Mutations in a minibinder against lipoprotein Spr

The target is lipoprotein Spr from Sphingobacteriaceae.

Target sequence: MLKSVLLIALLCLGLKGWAQEKTPFAPVDQKDMKKVLQLAEQDSLSRKYFTHLLGVPVNFNANLKLYDFIQEWMGTPYRFGGDSKGGIDCSRFVNRAYEFVYDSVLGGKTSRGIYKELTEIVSTDELKEGDFVFFKIGRRYISHIGIYLGDNKFVHASRSEGVTISDLNEPYWKRYFYKAGRLIGQYF

Starting binder: MSRKPPTEQERREMREALQTYLEFRAYLPEAGDGPPEEEYRRHVARLQAAIATLEAIQARLAQ

Backbone model:
């Protein structure tokens, strides 16, 4: 699908006939057309920037607010119970991401709480950007959580690397992967 | 290794690219009139150069 800004620009500019067909809308101002084209270019360049910054394909349907959030938090060290740029843990990172990106309050819940109380299970072949990925790292219970980005990539606060992007197909993450899930009531 | 860490120079270039991106984002706000085209083009060129640098870094890290 065309990006919202580009689609709006094409529709607005493609409706040049509004003025020619005596529509109630004002003629398209060249200043407005320039601004729309600049915004569409900014959106496209932002996606290229993130694609090459992060090594993850950021296509036209990706949520740029998520990538702005990731860039801001990338490299933040891990800290158990942490909730700041000085250190953040896995579930606190997901809580902050959801509030910023999706305006969704997860109530400060841990990875286990999110799984048990807020999550519909999703098969791995139906994963979408924003879905939760849950891990049992050396435990019989869920001990880790991340946010799926697409292309088998997910973002999370890793104990060893802080906030980073990892690949579900790497042996370590594949070994400890438990389930994928989606916030109850979330529509993609 | 399937993933290499960035070098110190590459990390510096990534930080410079971040600054370039943030300046570009701030330069073209969602509301209000767009900037003059010539000035806008200079900002685009700076961001495009930063993106090319990031692309080269990404290619090396993927090797």
């Amino acid at each position: 699908m065309l990006k919202s800004v580009l689609l709006i620009a094409l529709l607005c500019l493609g409706l040049k006939g509004w003025a020619q067909e005596k529509t109630p809308f004002a003629p398209v101002d060249q200043k407005d057309m320039k601004k729309v084209l600049q915004l569409a270019e900014q959106d496209s360049l932002s996606r290229k920037y993130f694609t090459h910054l992060l090594g993850v394909p950021v296509n036209f349907n990706a949520n740029l607010k998520l990538y702005d959030f990731i860039q801001e938090w990338m490299g933040t060290p891990y800290r158990f119970g942490g909730d700041s740029k000085g250190g953040i843990d896995c579930s606190r990172f997901v809580n902050r991401a959801y509030e910023f990106v999706y305006d969704s309050v997860l109530g400060g819940k841990t990875s286990r709480g999110i799984y048990k109380e807020l999550t519909e299970i999703v098969s791995t072949d139906e994963l979408k950007e924003g879905d939760f990925v849950f891990f049992k790292i050396g435990r019989r219970y869920i001990s880790h959580i991340g946010i799926y980005l697409g292309d088998n990539k997910f973002v999370h606060a890793s104990r060893s690397e802080g906030v980073t992007i990892s690949d579900l197909n790497e042996p370590y993450w594949k070994r400890y992967f438990y389930k994928a899930g989606r916030l109850i009531g979330q529509y993609f | 290794m399937s993933r290499k860490p960035p070098t110190e120079q590459e990390r510096r270039e990534m930080r410079e690219a971040l600054q370039t991106y943030l300046e570009f984002r701030a330069y073209l706000p969602e509301a209000g009139d767009g900037p003059p085209e010539e000035e806008y083009r200079r900002h685009v060129a700076r961001l495009q150069a930063a993106i090319a640098t990031l692309e080269a870094i990404q290619a090396r890290l993927a090797q």

All structures and effects on binding described here are computed estimates, not measurements.

Introduced into the starting binder, p.Glu55Met is a large predicted setback. Glu55, in the binder's second helix, packs against target His52, whereas the methionine candidate cannot be placed reliably on the target. This suggests that the histidine prefers a polar neighbor.

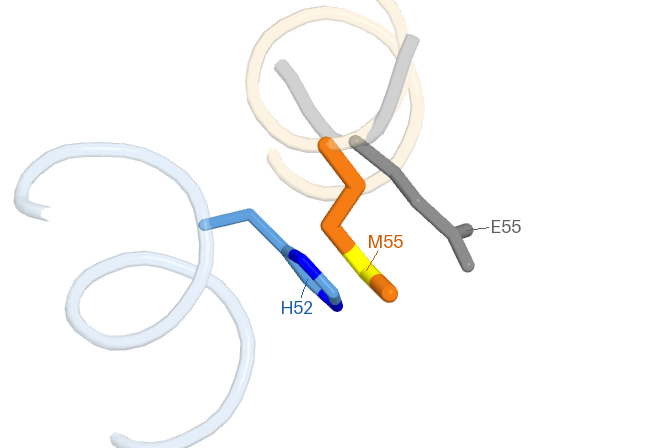
The p.Glu55Met mutation overlaid on the earlier pose near target His52, with the old side chain gray, the new one orange and target residues blue. Each close-up shows one of several predicted models, with close polar atoms joined by dashes; the description keeps to bonds found in a majority of the models.

Relative to the working design, still the starting sequence, p.Ala17Phe + p.Glu37Trp is expected to make a far poorer binder. Ala17 in the first helix only grazes target Tyr49, and Glu37 in the second grazes target Lys34 and Gln38. No dependable pose emerges with the aromatic replacements, either of which may be too bulky.

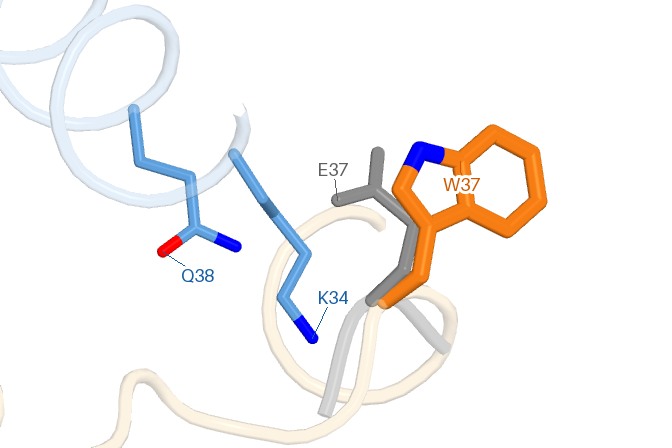
The p.Glu37Trp mutation overlaid on the earlier pose, with target Lys34 and Gln38.

The candidate p.Leu28Glu + p.Glu30Ala leaves predicted affinity about level and is not kept. In the first helix, Leu28 packs against target Gln38, Leu39 and Gln42, while glutamate merely brushes Gln42. Position 30 loses its backbone hydrogen bond to target Lys35. Binder Tyr40 gains packing on Gln42, perhaps offsetting these losses.

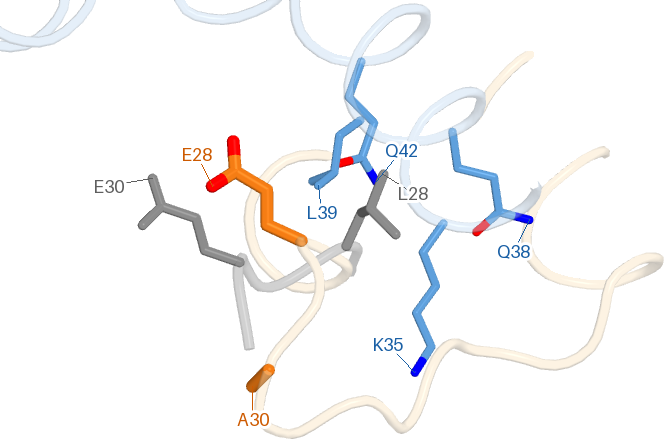
The p.Leu28Glu + p.Glu30Ala mutations with target Lys35, Gln38, Leu39 and Gln42.

The complex with p.Ala31Glu + p.Leu54Val is modelled as much weaker than that of the working design. Ala31, ending the first helix, hardly reaches target Lys35, but Leu54 in the second lies against target Tyr49, His52 and Leu53. The candidate's placement is uncertain. Valine is shorter and less suited to helices, so it may fill this patch poorly, although Glu31 could also contribute.

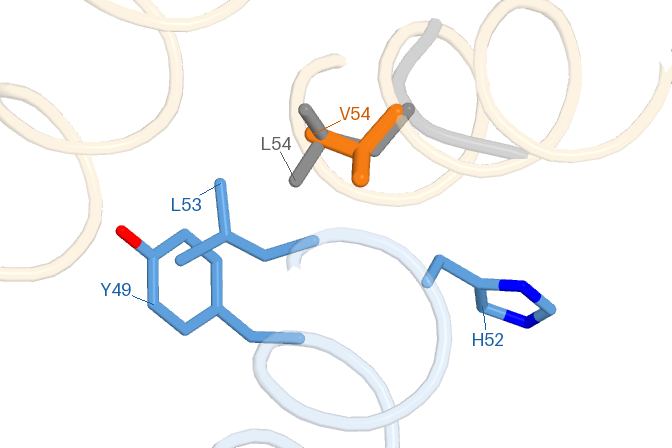
The p.Leu54Val mutation overlaid on the earlier pose, with target Tyr49, His52 and Leu53.

The mutation p.Asp33Pro is a predicted improvement and enters the working design. Asp33, in the loop between the helices, packs against target Lys31 and forms a salt bridge with it; proline only skims target Lys35. These contacts do not explain the gain, but proline restricts the backbone and may steady the loop.

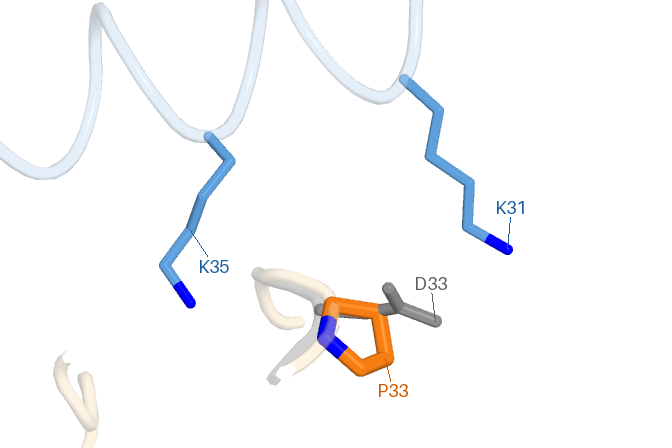
The p.Asp33Pro mutation with target Lys31 and Lys35.

Compared with the working design, p.Tyr21Phe makes a much poorer binder in the prediction. Tyr21, in the first helix, packs against target Ser46, Tyr49 and Phe50 and hydrogen-bonds to target Asp68. Phenylalanine keeps the packing but lacks the hydroxyl, and the binder shifts, bringing the ring against target Phe60 and Leu64. Binder Leu18, Phe24 and Arg25 lose their packing on target Gln71, Leu45 and Gln42, respectively. In this sequence context, the hydroxyl may help fix the pose.

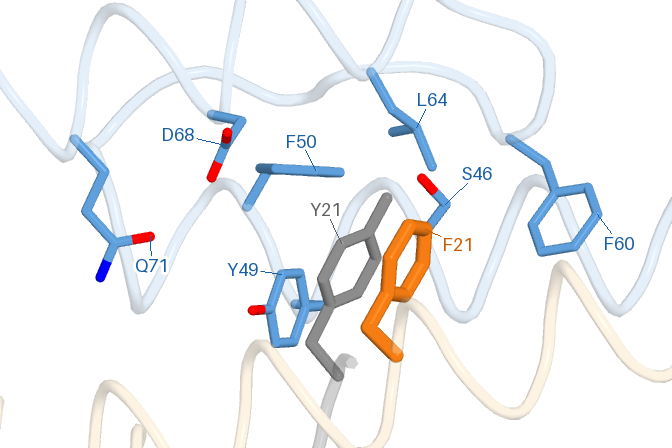
The p.Tyr21Phe mutation with target residues including Ser46, Tyr49, Phe50, Phe60, Leu64 and Asp68.

For p.Leu54Glu + p.Gln58Ile, the result is a large loss of predicted affinity. The first mutation puts a charge where leucine meets target Tyr49, His52 and Leu53. The second removes an amide, late in the same helix, that hydrogen-bonds to the backbone of His52 and Leu53. Either could explain why no reliable pose is found.

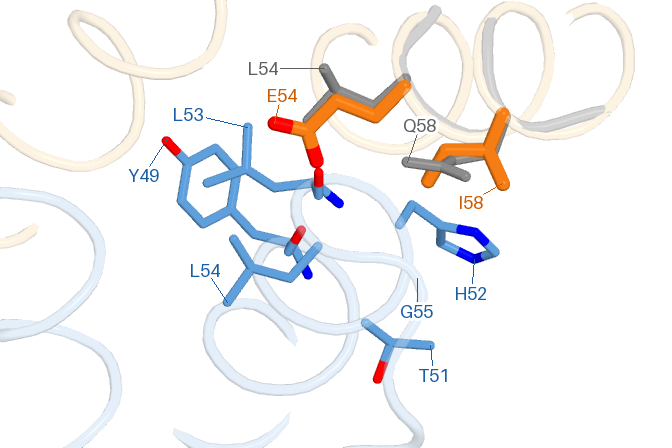
The p.Leu54Glu + p.Gln58Ile mutations overlaid on the earlier pose, with target residues including Tyr49, His52 and Leu53.

The candidate p.Met14Arg + p.Leu18Ala is expected to bind more tightly than the working design, and both mutations are carried forward. In the first helix, position 14 grazes target Leu53 before and after, while position 18 trades packing on target Gln71 for faint contact with Gln71 and Tyr49. Binder Gln58 now hydrogen-bonds to target His52 itself, giving up its packing and backbone bond there. The smaller alanine may let the helices settle differently, but neither mutation can be credited alone.

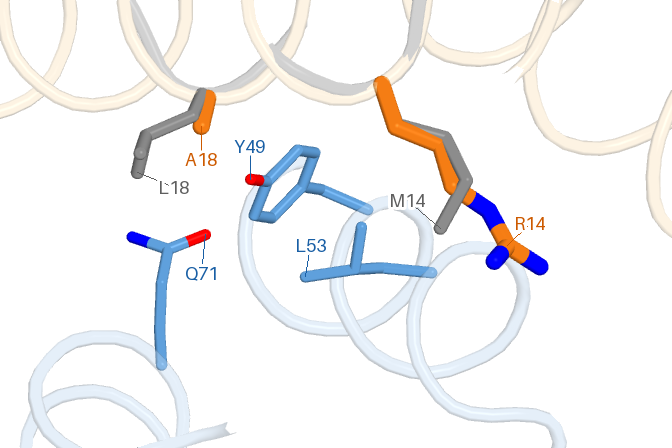
The p.Met14Arg + p.Leu18Ala mutations with target Tyr49, Leu53 and Gln71.

Introduced together, p.Gly32Ser + p.Leu54Glu is a severe setback for predicted binding. In the loop, serine loses the backbone hydrogen bond that Gly32 makes to target Lys35. Glu54 still lies against target Tyr49, His52 and Leu53, but binder Gln58 loses its bond to His52. Both candidates containing Glu54 fare badly, which suggests, without isolating the cause, that a carboxylate is costly on this largely nonpolar patch.

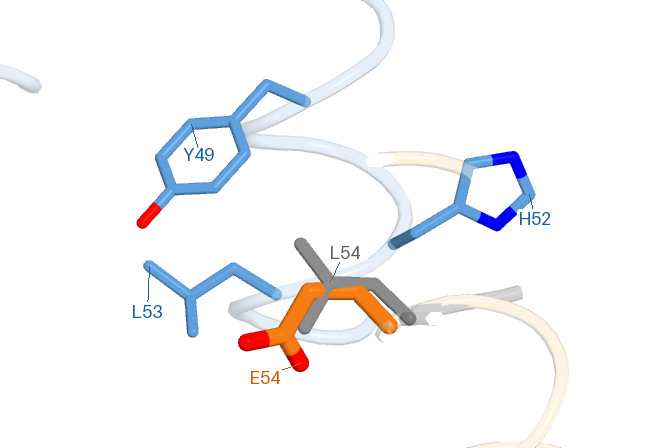
The p.Leu54Glu mutation with target Tyr49, His52 and Leu53.

Against the working design, p.Leu54Phe + p.Glu55Lys gives a far poorer computed binder. Leu54 and Glu55 both pack against target His52, and with their replacements the binder finds no trustworthy position. The rigid ring may crowd the site, or the reversed charge may suit the histidine poorly.

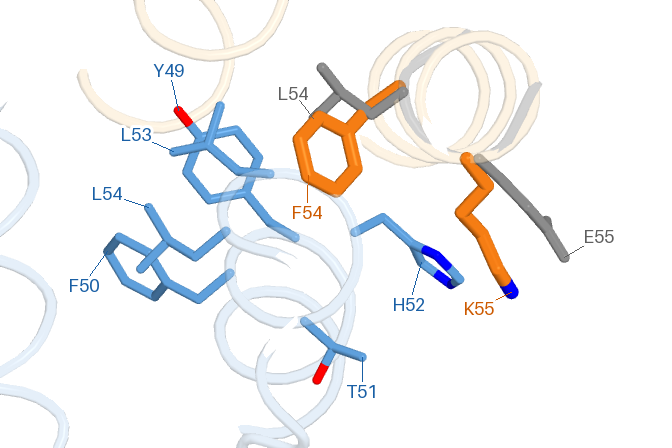
The p.Leu54Phe + p.Glu55Lys mutations overlaid on the earlier pose, with target residues including Tyr49, His52 and Leu53.

With p.Met1His + p.Glu55Gln, predicted affinity is roughly unchanged, and the working design stands. The binder's first residue loses a marginal contact with target Glu170. Gln55 retains the packing on target His52 and adds a hydrogen bond to it. Set beside the methionine result, this suggests that position 55 needs polarity more than negative charge.

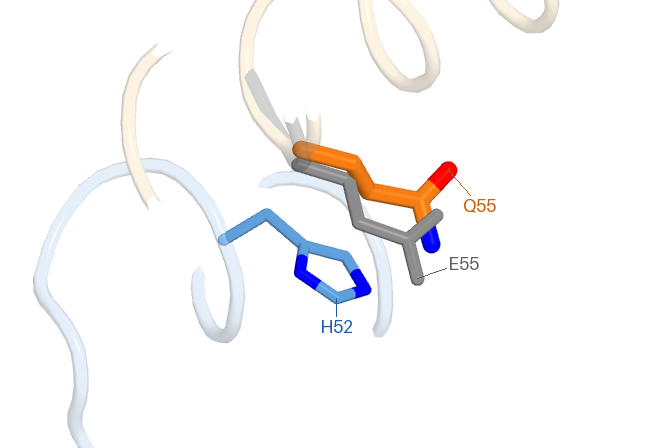
The p.Glu55Gln mutation with target His52.

The p.Arg25His complex is modelled as about as tight as that of the working design, which retains arginine. Arg25, in the first helix, forms a salt bridge with target Asp68 and meets target Gln42 through packing and a backbone hydrogen bond. The shorter histidine keeps only the packing, but hydrogen-bonds to target Ser46. One polar partner apparently substitutes for another.

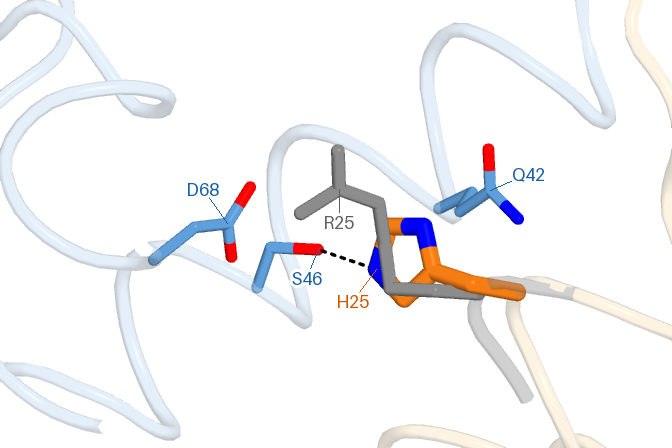
The p.Arg25His mutation with target Gln42, Ser46 and Asp68.

The mutation p.Met1Ala is essentially neutral for predicted binding and is set aside. Methionine only brushes target Glu170, and alanine makes no lasting contact, so this terminal side chain probably contributes little.

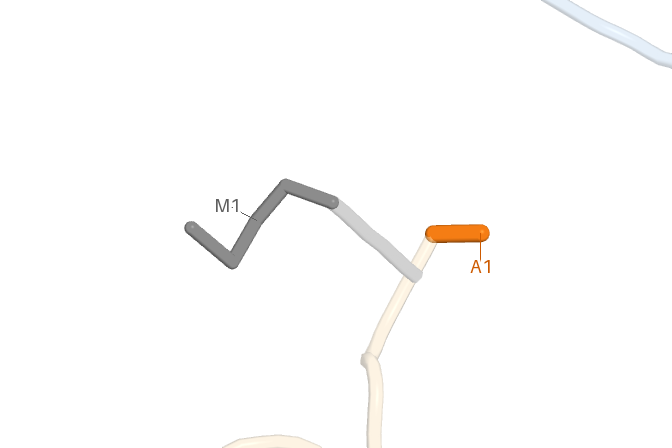
The p.Met1Ala mutation, with the old binder overlaid on the new pose and no target residue near enough to draw.

Relative to the working design, p.Tyr21Phe + p.Pro29Arg makes a better predicted binder, and both mutations are adopted. Phe21 again lacks the bond to target Asp68, but now stays on Ser46, Tyr49 and Phe50 without reaching Phe60. Late in the first helix, Arg29 loses proline's backbone hydrogen bond to target Lys35 and has no stable partner. Binder Pro35 and Tyr40 gain packing on target Gln38 and Gln42, respectively, while binder Phe24 leaves target Leu45. The contacts do not clearly account for the gain. Arg29, or the earlier mutations at positions 14 and 18, may make the hydroxyl dispensable.

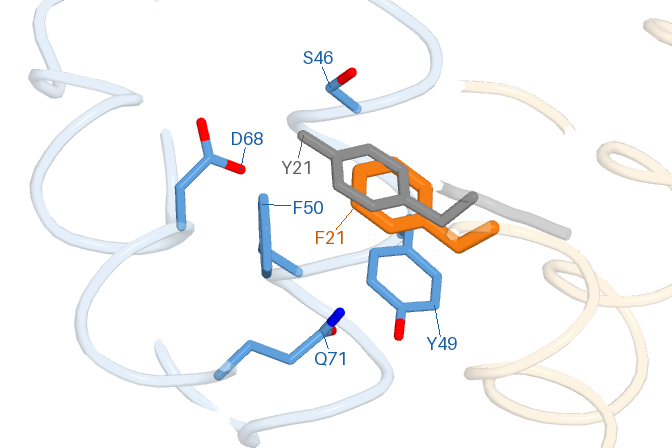
The p.Tyr21Phe mutation with target Ser46, Tyr49, Phe50, Asp68 and Gln71.

The candidate p.Arg3His + p.Glu37Gln shows near parity in predicted affinity and is not retained. Near the binder's amino terminus, the salt bridge from Arg3 to target Glu170 dwindles to a slight touch. Gln37 hydrogen-bonds to target Gln38 as glutamate does, although binder Pro35 loses its backbone bond there. Neither charge appears essential.

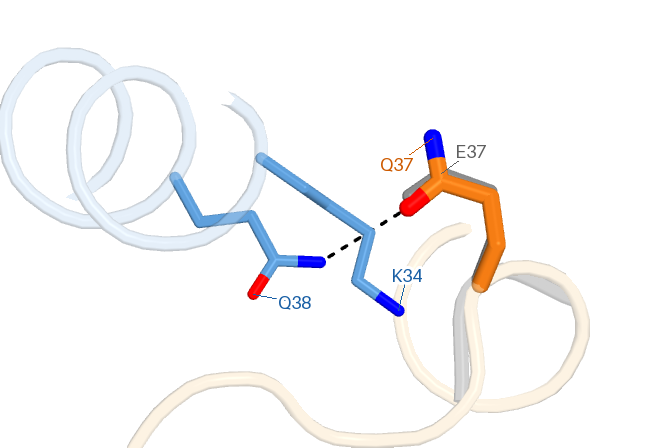
The p.Glu37Gln mutation with target Lys34 and Gln38.

The p.Leu28Ile candidate is expected to bind about as tightly as the working design, so leucine stays. Both isomers pack against target Gln42, which seems indifferent to their branching.

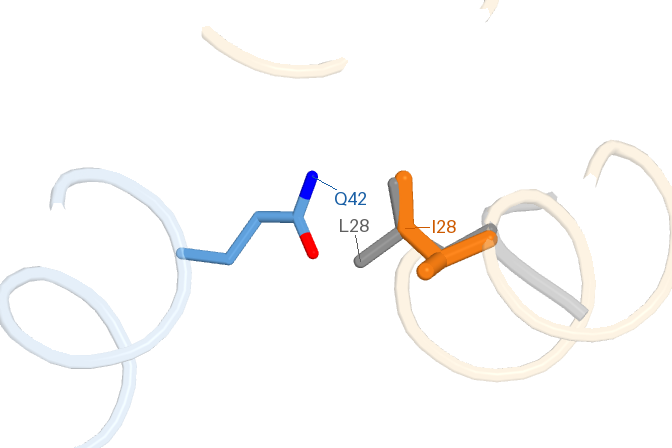
The p.Leu28Ile mutation with target Gln42.

The best design overall carries p.Met14Arg + p.Leu18Ala + p.Tyr21Phe + p.Pro29Arg + p.Asp33Pro. It is predicted to bind far better than the starting binder, with a confidently modelled interface.

Final binder: MSRKPPTEQERRERREAAQTFLEFRAYLREAGPGPPEEEYRRHVARLQAAIATLEAIQARLAQ

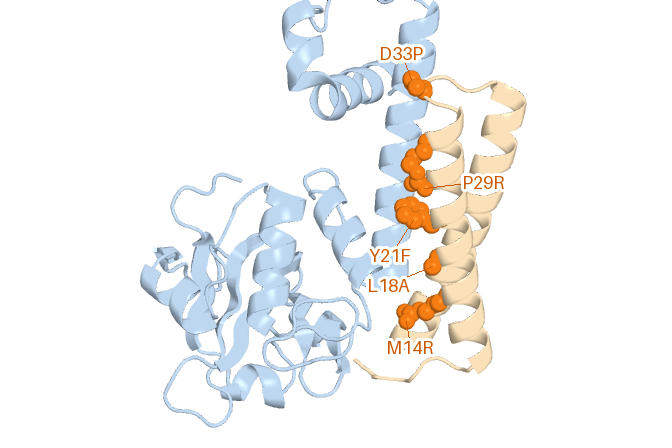
The final complex, with the target pale blue, the binder pale orange and the side chains that differ from the start as orange spheres.

The predictions favor a binder that covers the target's helical surface from Gln38 to Leu53. Nonpolar Val44, Leu47 and Ile51 of the binder cover target Leu45, while binder Tyr40 and Arg41 make polar contacts with target Gln38 and Glu41; none of these is tested by mutation. Binder position 21 holds an aromatic ring against target Tyr49 and Phe50, and whether it needs a hydroxyl depends on the surrounding sequence. Leucine is favored at binder position 54, with polar, hydrogen-bonding side chains at 55 and 58 beside target His52. So are proline at 33 and, as a pair, arginine at 14 with alanine at 18. Binder positions 1, 3, 25 and 28 appear tolerant.

The predictions argue against methionine at binder position 55. Less certainly, because the mutations come in pairs, they also disfavor valine, phenylalanine or glutamate at 54, lysine at 55, isoleucine at 58, and bulky aromatics at 17 and 37 together.